# A minibinder for an HTH asnC-type domain-containing protein

Our target is an HTH asnC-type domain-containing protein from Archaea.

Here is its sequence: MTTSVKLDELDLDILRHLNTDARKSYRDIAREVKASISTVSNRIRRLEAEGVITGYAPLIDESKLGFDVMAVVGVEIHKGKLLDVQRRIAKDDRVTHVYDVTGEWDSIVVVRLRNTRELDAFIKRLGSMEYVENTYTQVVLNVVKEERRVLL

And here is the starting binder: EEEIEVPEEDFLDFLDLFHELVRLARANGLTREELRRAASESDNEYLVLGFRSSRRPDAGGGERRFTVVVYPAQ

Every structure and outcome that follows is a computed prediction, with nothing measured at the bench.

## The first helix and the pairing strand

Our first trial makes two substitutions in the binder's first helix, F11L and L15E. Phe11 rests on the target's Ile123 and Lys124, and Leu15 sits among its Thr116, Leu119, Asp120 and Ile123. The variant ranks about level with the starting design, which remains the current lead. Leu11 keeps only Lys124, while Glu15 loses the hydrophobic partners and brings its negative charge near Asp120. New contacts from the binder's Phe51 and Ser53 may offset those losses.

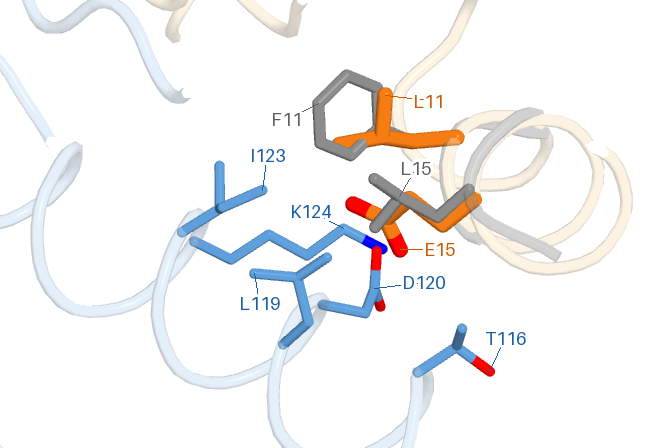
L15E and F11L beside target Thr116, Leu119, Asp120, Ile123 and Lys124, with old side chains gray, new ones orange and target residues blue. Only one of the repeated predictions is pictured each time, with dashes for its possible hydrogen bonds; the description keeps to bonds found in a majority of the models.

Now to the binder's second strand, which pairs with a target strand, for G50F and R52K. Gly50 only grazes target Tyr136 and Thr137, and Arg52 lies against Tyr136. This design ranks lower. Phe50 reaches target Trp105, Tyr136 and Gln138, and Lys52 stays on Tyr136, but the binder's Val69 loses that tyrosine. Perhaps the new ring displaces useful packing, or lysine covers the tyrosine less well.

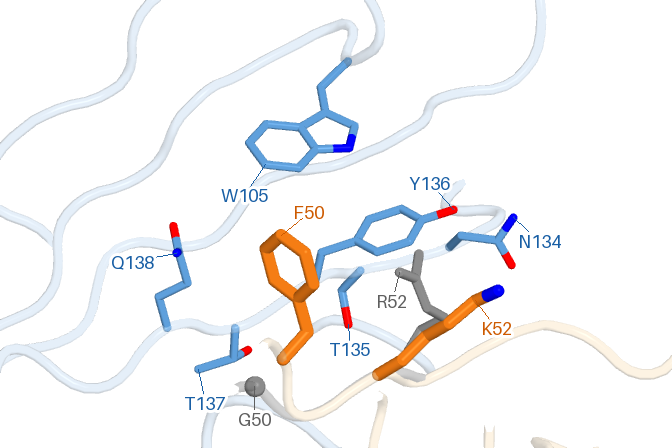
G50F and R52K, with target Trp105 and the strand from Asn134 to Gln138.

Next come H19N and F51I. The binder's His19 touches target Val69 and Thr116; Phe51 pairs its backbone with target Thr137 and leans on Val139. Together the substitutions are predicted to weaken binding. The variant cannot be placed reliably on the target, so lost packing from the two rings is only a guess.

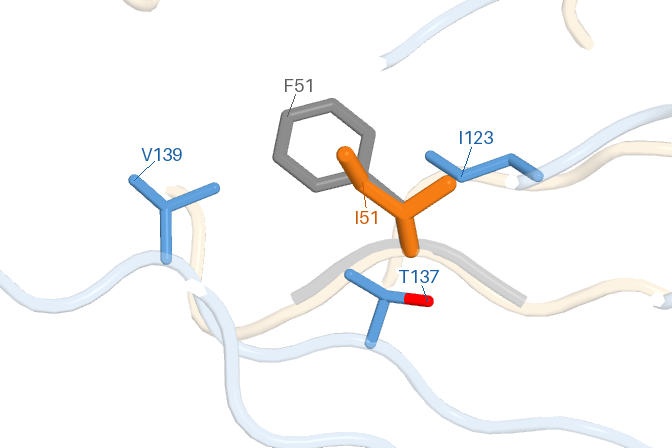
F51I, with target Ile123, Thr137 and Val139.

What about L49F alone? Leu49, on the pairing strand, just brushes target Tyr136 and Gln138. The modelled interface deteriorates. Phe49 is equally peripheral, and the contacts don't explain the drop.

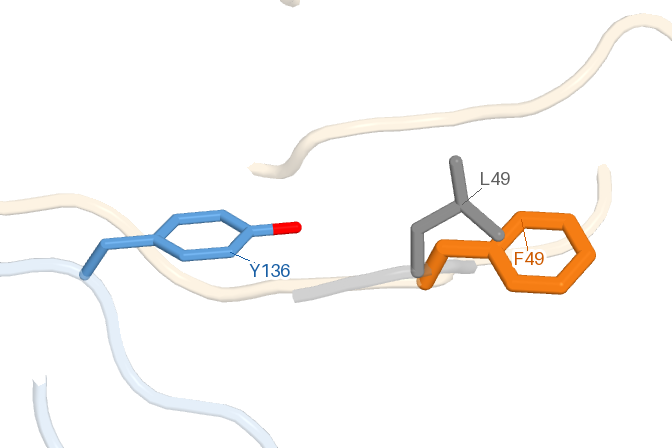
L49F beside target Tyr136.

The following trial combines V22A with F51I. Val22, in the first helix, meets target Leu141, while Phe51 lies along target Thr137 and Val139. This variant is predicted to bind far more weakly. No dependable arrangement of the complex emerges. Trimming two side chains over one hydrophobic patch may remove too much support, though we can't apportion the blame.

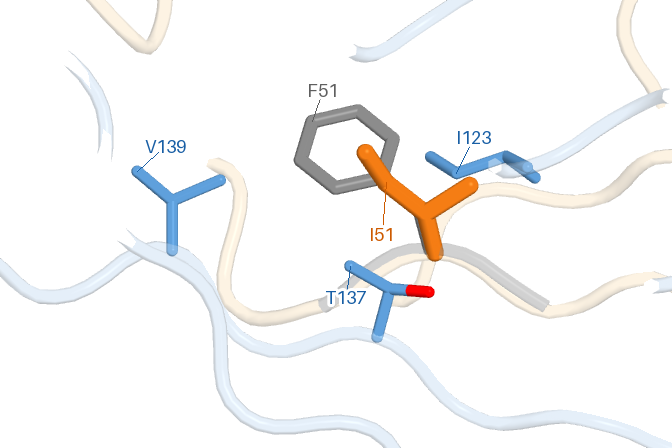
The F51I substitution near target Ile123, Thr137 and Val139.

Now take L15I and R64K. Leu15 sits against the target helix, and Arg64, on the binder's third strand, hydrogen-bonds to the backbone of target Gly127, Val132 and Glu133. Predicted binding is essentially unchanged, and the current lead stays. Ile15 keeps just Thr116 and Asp120, and Lys64 turns to target Ser128. The binder's Arg55 picks up backbone bonds to Gly127 and Ser128, which may compensate.

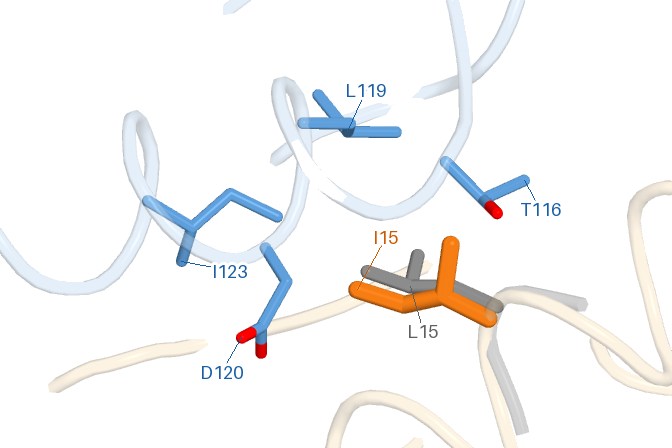
L15I among target Thr116, Leu119, Asp120 and Ile123.

With L30Y and L49V we move to the margins. The binder's Leu30, in a loop, skims target Asn142, and Leu49 skims target Tyr136 and Gln138. The ranking hardly moves, so neither is kept. Tyr30 finds no lasting partner and Val49 stays peripheral, which fits a neutral result.

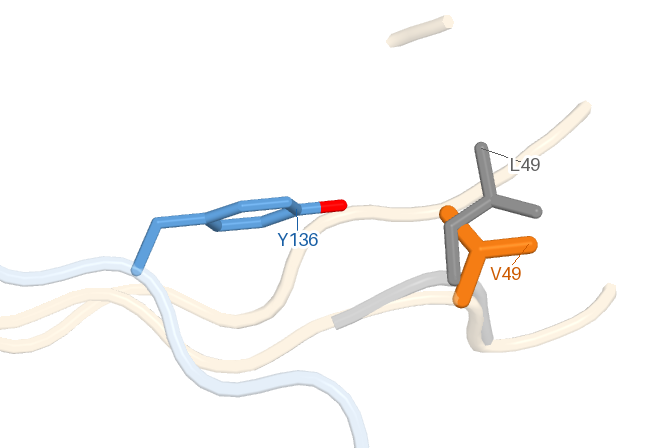
L49V next to target Tyr136.

Then we have E8A with R52K. Glu8, in the first helix, lies against target Lys124 and shares a backbone-mediated hydrogen bond with it; Arg52 covers target Tyr136. The pair is expected to hurt badly. We have no trustworthy complex to inspect. Removing an acid beside a lysine could be costly, but R52K has now appeared in two lower-ranked designs, so either may be responsible.

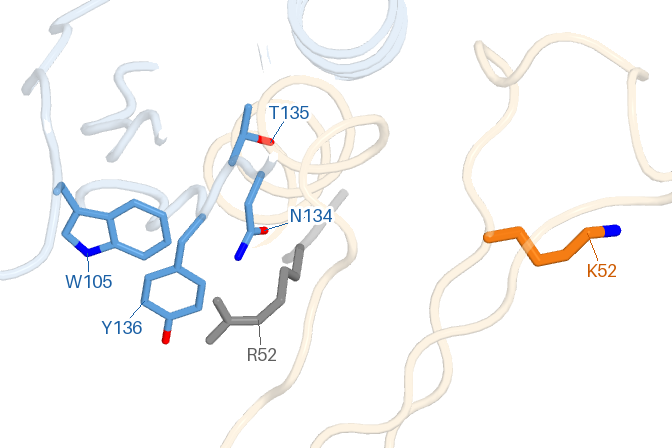
R52K laid onto the earlier design's pose, with target Trp105, Asn134, Thr135 and Tyr136.

## The helical face and its neighbours

Consider F18A by itself. Phe18, in the binder's first helix, rests its ring on target Val139. The design ranks higher and becomes the current lead. Ala18 makes no consistent target contact here, and the binder's Arg55 loses its bond to the backbone of target Val132, so contacts don't account for the gain. Possibly the ring crowds the space between the binder's helix and the target strand.

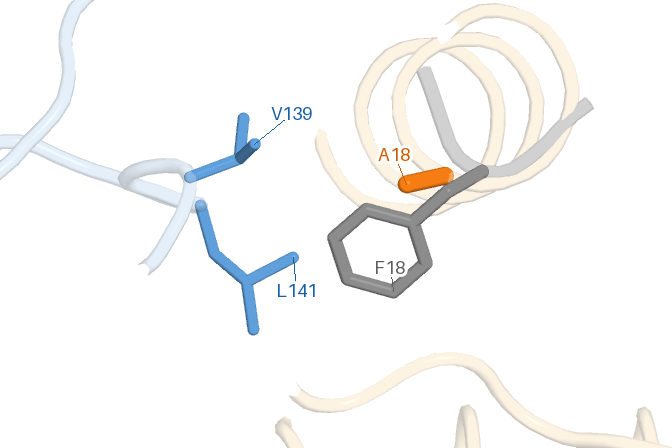
F18A, with target Val139 and Leu141.

On that background come F11L and F66Y. Phe11 touches target Ile123 and Lys124, and Phe66, on the third strand, also meets Lys124. The modelled interface improves, and both substitutions carry forward. Leu11 holds only Lys124, and Tyr66 is in marginal contact with the target helix. The binder's Arg55 regains target Val132, while Phe51 leaves Val139. A small resettling of the binder may help, but neither substitution is tested alone.

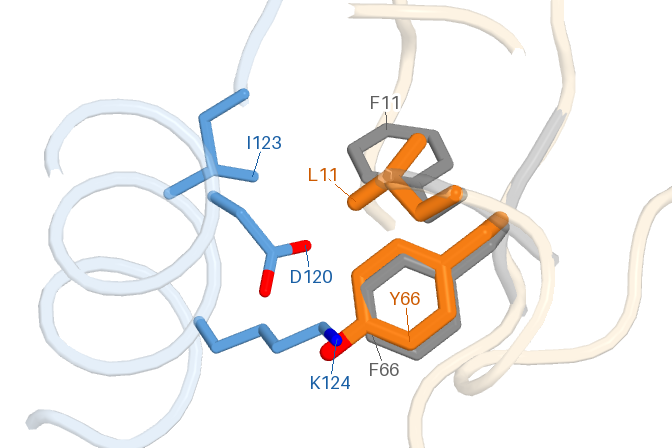
F11L and F66Y around target Asp120, Ile123 and Lys124.

Our next pair is H19D and R32Q. In the current lead, His19 touches the target's Asp68, Val69 and Thr116, and Arg32, in the second helix, lies on target Leu141. The variant is predicted to bind more tightly, so it takes over as the current lead. Asp19 retains Thr116, and Gln32 only just reaches Leu141. Reduced bulk or a more negative binder might matter; the contacts give no clear reason.

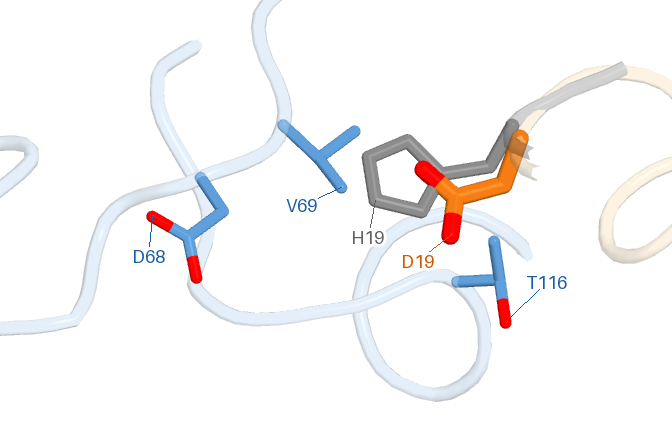
H19D near target Asp68, Val69 and Thr116.

Now for L11K and R52F. The binder's Leu11 rests on target Lys124, and its Arg52 on target Tyr136. This design ranks far lower. Its position on the target is too uncertain to read contacts from. Lys11 might repel Lys124, and Phe52 gives up arginine's charge and flexibility; either could contribute.

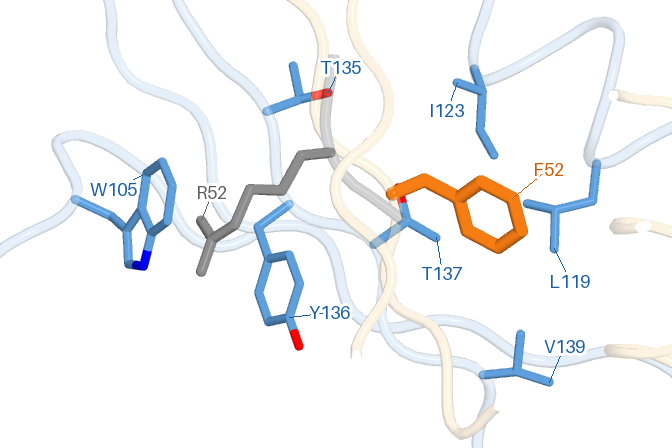
R52F laid onto the earlier design's pose, with target residues including Trp105, Thr135, Tyr136 and Thr137.

D19R and R64E reverse two of the binder's charges. Asp19 touches target Thr116, while Arg64 bonds to the target backbone at Gly127, Val132 and Glu133. The combination is predicted to weaken binding. Arg19 still meets Thr116, and Glu64 lies against Gly127 and Ser128 without those bonds. Glutamate cannot donate hydrogen bonds to backbone carbonyls as arginine and lysine can, a plausible cause, although Arg19 may share responsibility.

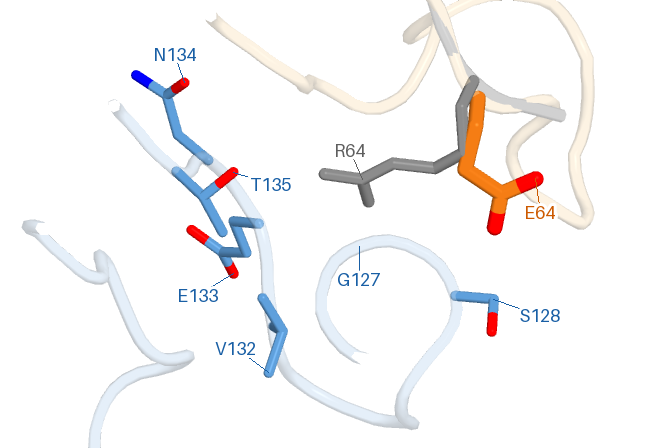
R64E, with target Gly127, Ser128 and Val132 through Thr135.

Next, V22A comes with V68I. Val22 contacts target Leu141, whereas the binder's Val68, on the third strand, has no regular target partner. These substitutions are expected to help, and both enter the current lead. Ala22 still reaches Leu141, Ile68 stays off the target, and Arg55 gains a salt bridge to target Glu133. Meanwhile the binder's Arg26 loses bonds to the backbone of target Asp68 and Val140, and Leu35 leaves Leu141. The salt bridge may outweigh those losses. Recall that V22A ranks far lower with F51I in the starting design, so its companions seem to matter.

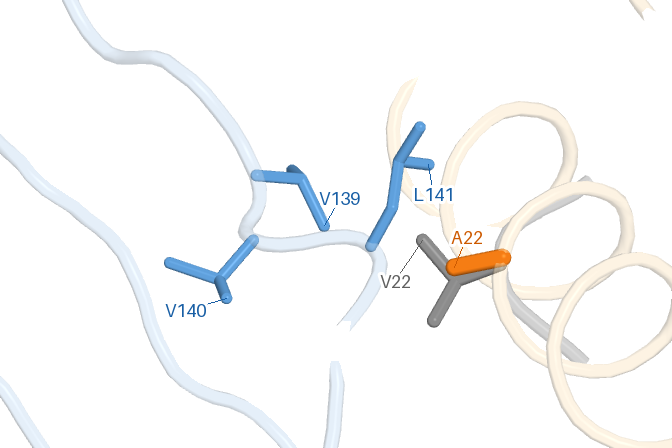
V22A beside target Val139, Val140 and Leu141.

## Along the strand and at the ends of the helix

Here we have F51I with G61P. The binder's Phe51 pairs with target Thr137 through the backbone, and Gly61 lies in a loop with no sustained target contact. The variant ranks lower. Ile51 preserves the pairing and Pro61 remains unengaged, but Arg55 loses its bond to target Val132. Proline may constrain the loop, or the missing ring may alter how the strand sits.

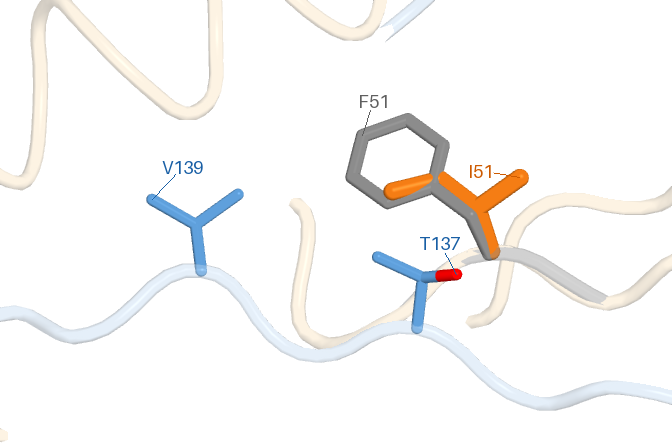
F51I alongside target Thr137 and Val139.

V48I lengthens a side chain on the pairing strand, where Val48 has no persistent contact with the target. The modelled interface is about as good as before, and we keep the current lead. Ile48 doesn't engage the target either, so the extra carbon probably has little to act on.

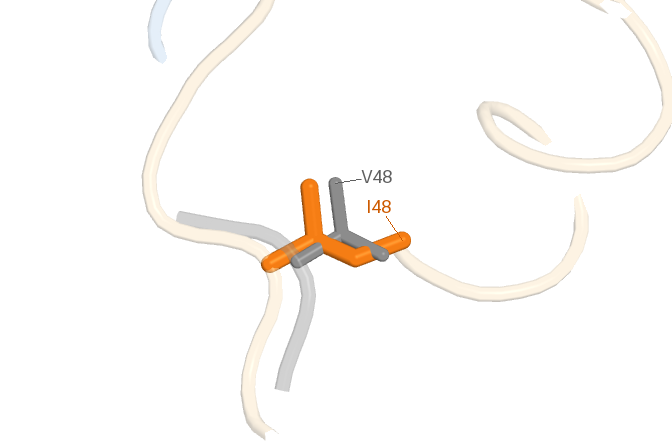
V48I, with no target residue near enough to draw.

L11Y and R26D fall toward opposite ends of the first helix. Leu11 touches target Lys124; Arg26 lies against target Leu141 and hydrogen-bonds to its backbone. Predicted binding weakens sharply. Tyr11 reaches both Ile123 and Lys124, much as the original phenylalanine does, but Asp26 scarcely meets Leu141 and Asn142. Losing arginine's reach and hydrogen bond is a likely cause, though this trial doesn't isolate it.

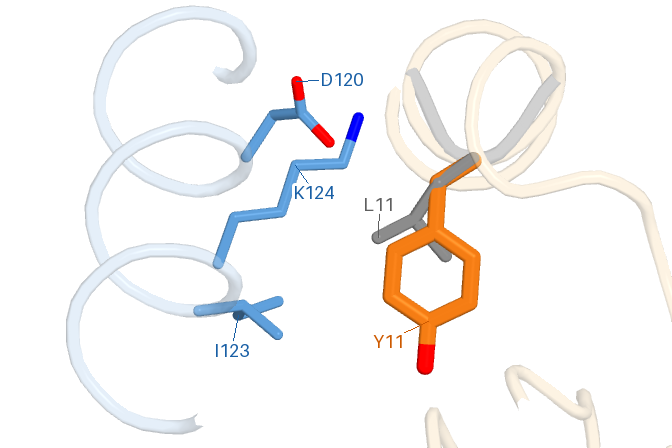
L11Y near target Asp120, Ile123 and Lys124.

How about S54V? Ser54, on the pairing strand, makes only glancing contact with target Glu133 and Asn134. The substitution is expected to hurt. Valine engages them no further, although the binder's Arg55 adds contacts with Glu133. A branched hydrophobic group may simply suit these polar neighbours less well.

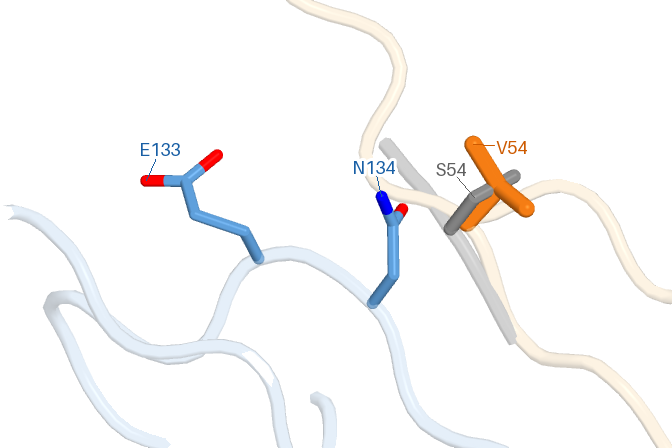
S54V beside target Glu133 and Asn134.

Next door is S53K, where the binder's Ser53 pairs backbone to backbone with target Thr135. The modelled interface deteriorates greatly. Lys53 keeps the pairing and bonds to the backbone of target Gly127 and Val132. However, Arg55 loses its Val132 bond and its Glu133 salt bridge, and Arg64 no longer rests on Gly127. The lysine appears to compete for a site those arginines already serve.

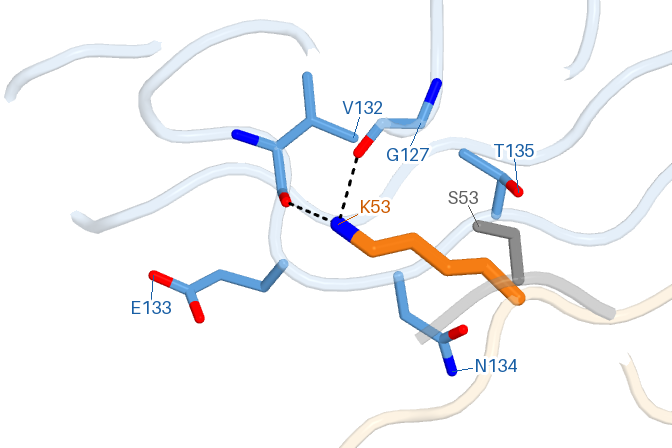
S53K, with target Gly127 and Val132 through Thr135.

## The whole interface

The best design overall carries F11L, F18A, H19D, V22A, R32Q, F66Y and V68I. It ranks far higher than the start, and its interface is predicted with confidence.

Here is its sequence: EEEIEVPEEDLLDFLDLADELARLARANGLTQEELRRAASESDNEYLVLGFRSSRRPDAGGGERRYTIVVYPAQ

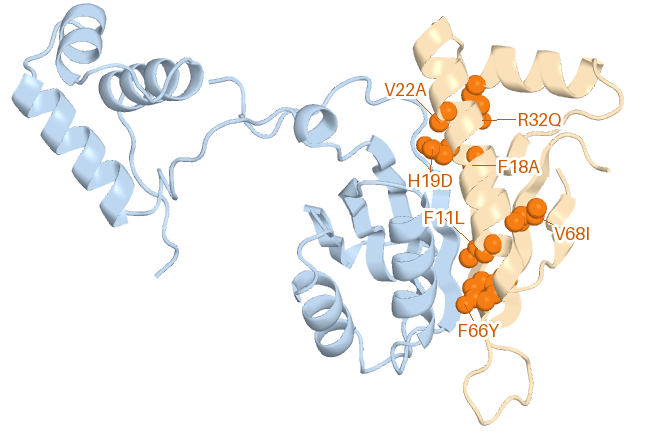
The final complex, with the target pale blue, the binder pale orange and side chains that differ from the start as orange spheres.

So what does this target want? The predictions favor a binder strand whose positions 51 and 53 pair with target Thr137 and Thr135, with the binder's Arg52 and Val69 over Tyr136. They favor small, polar serines at 53 and 54, and long hydrogen-bond donors, Arg55 and Arg64, facing the target from Gly127 to Glu133. Every variant replacing Phe51 or Arg52 ranks lower, though always with a second substitution.

Against the target helix, the favored design places Glu8 and Leu11 on Lys124, packs Leu12 and Leu15 around Thr116 and Asp120, and brings Asp16 and Asp19 to Thr116. Leu15 shows some tolerance for change. Over target Val139 and Leu141, it uses small alanines at 18 and 22, with Gln32 alongside and Arg26 bonding to the Leu141 backbone.

The predictions argue against lysine at binder position 53, valine at 54 and phenylalanine at 18 or 49. Less directly, because these come in pairs, they disfavor acids at 26 or 64 and lysine at 11. Above all, they suggest judging a side chain by what it does to its neighbours, since a design can gain contacts and still rank lower.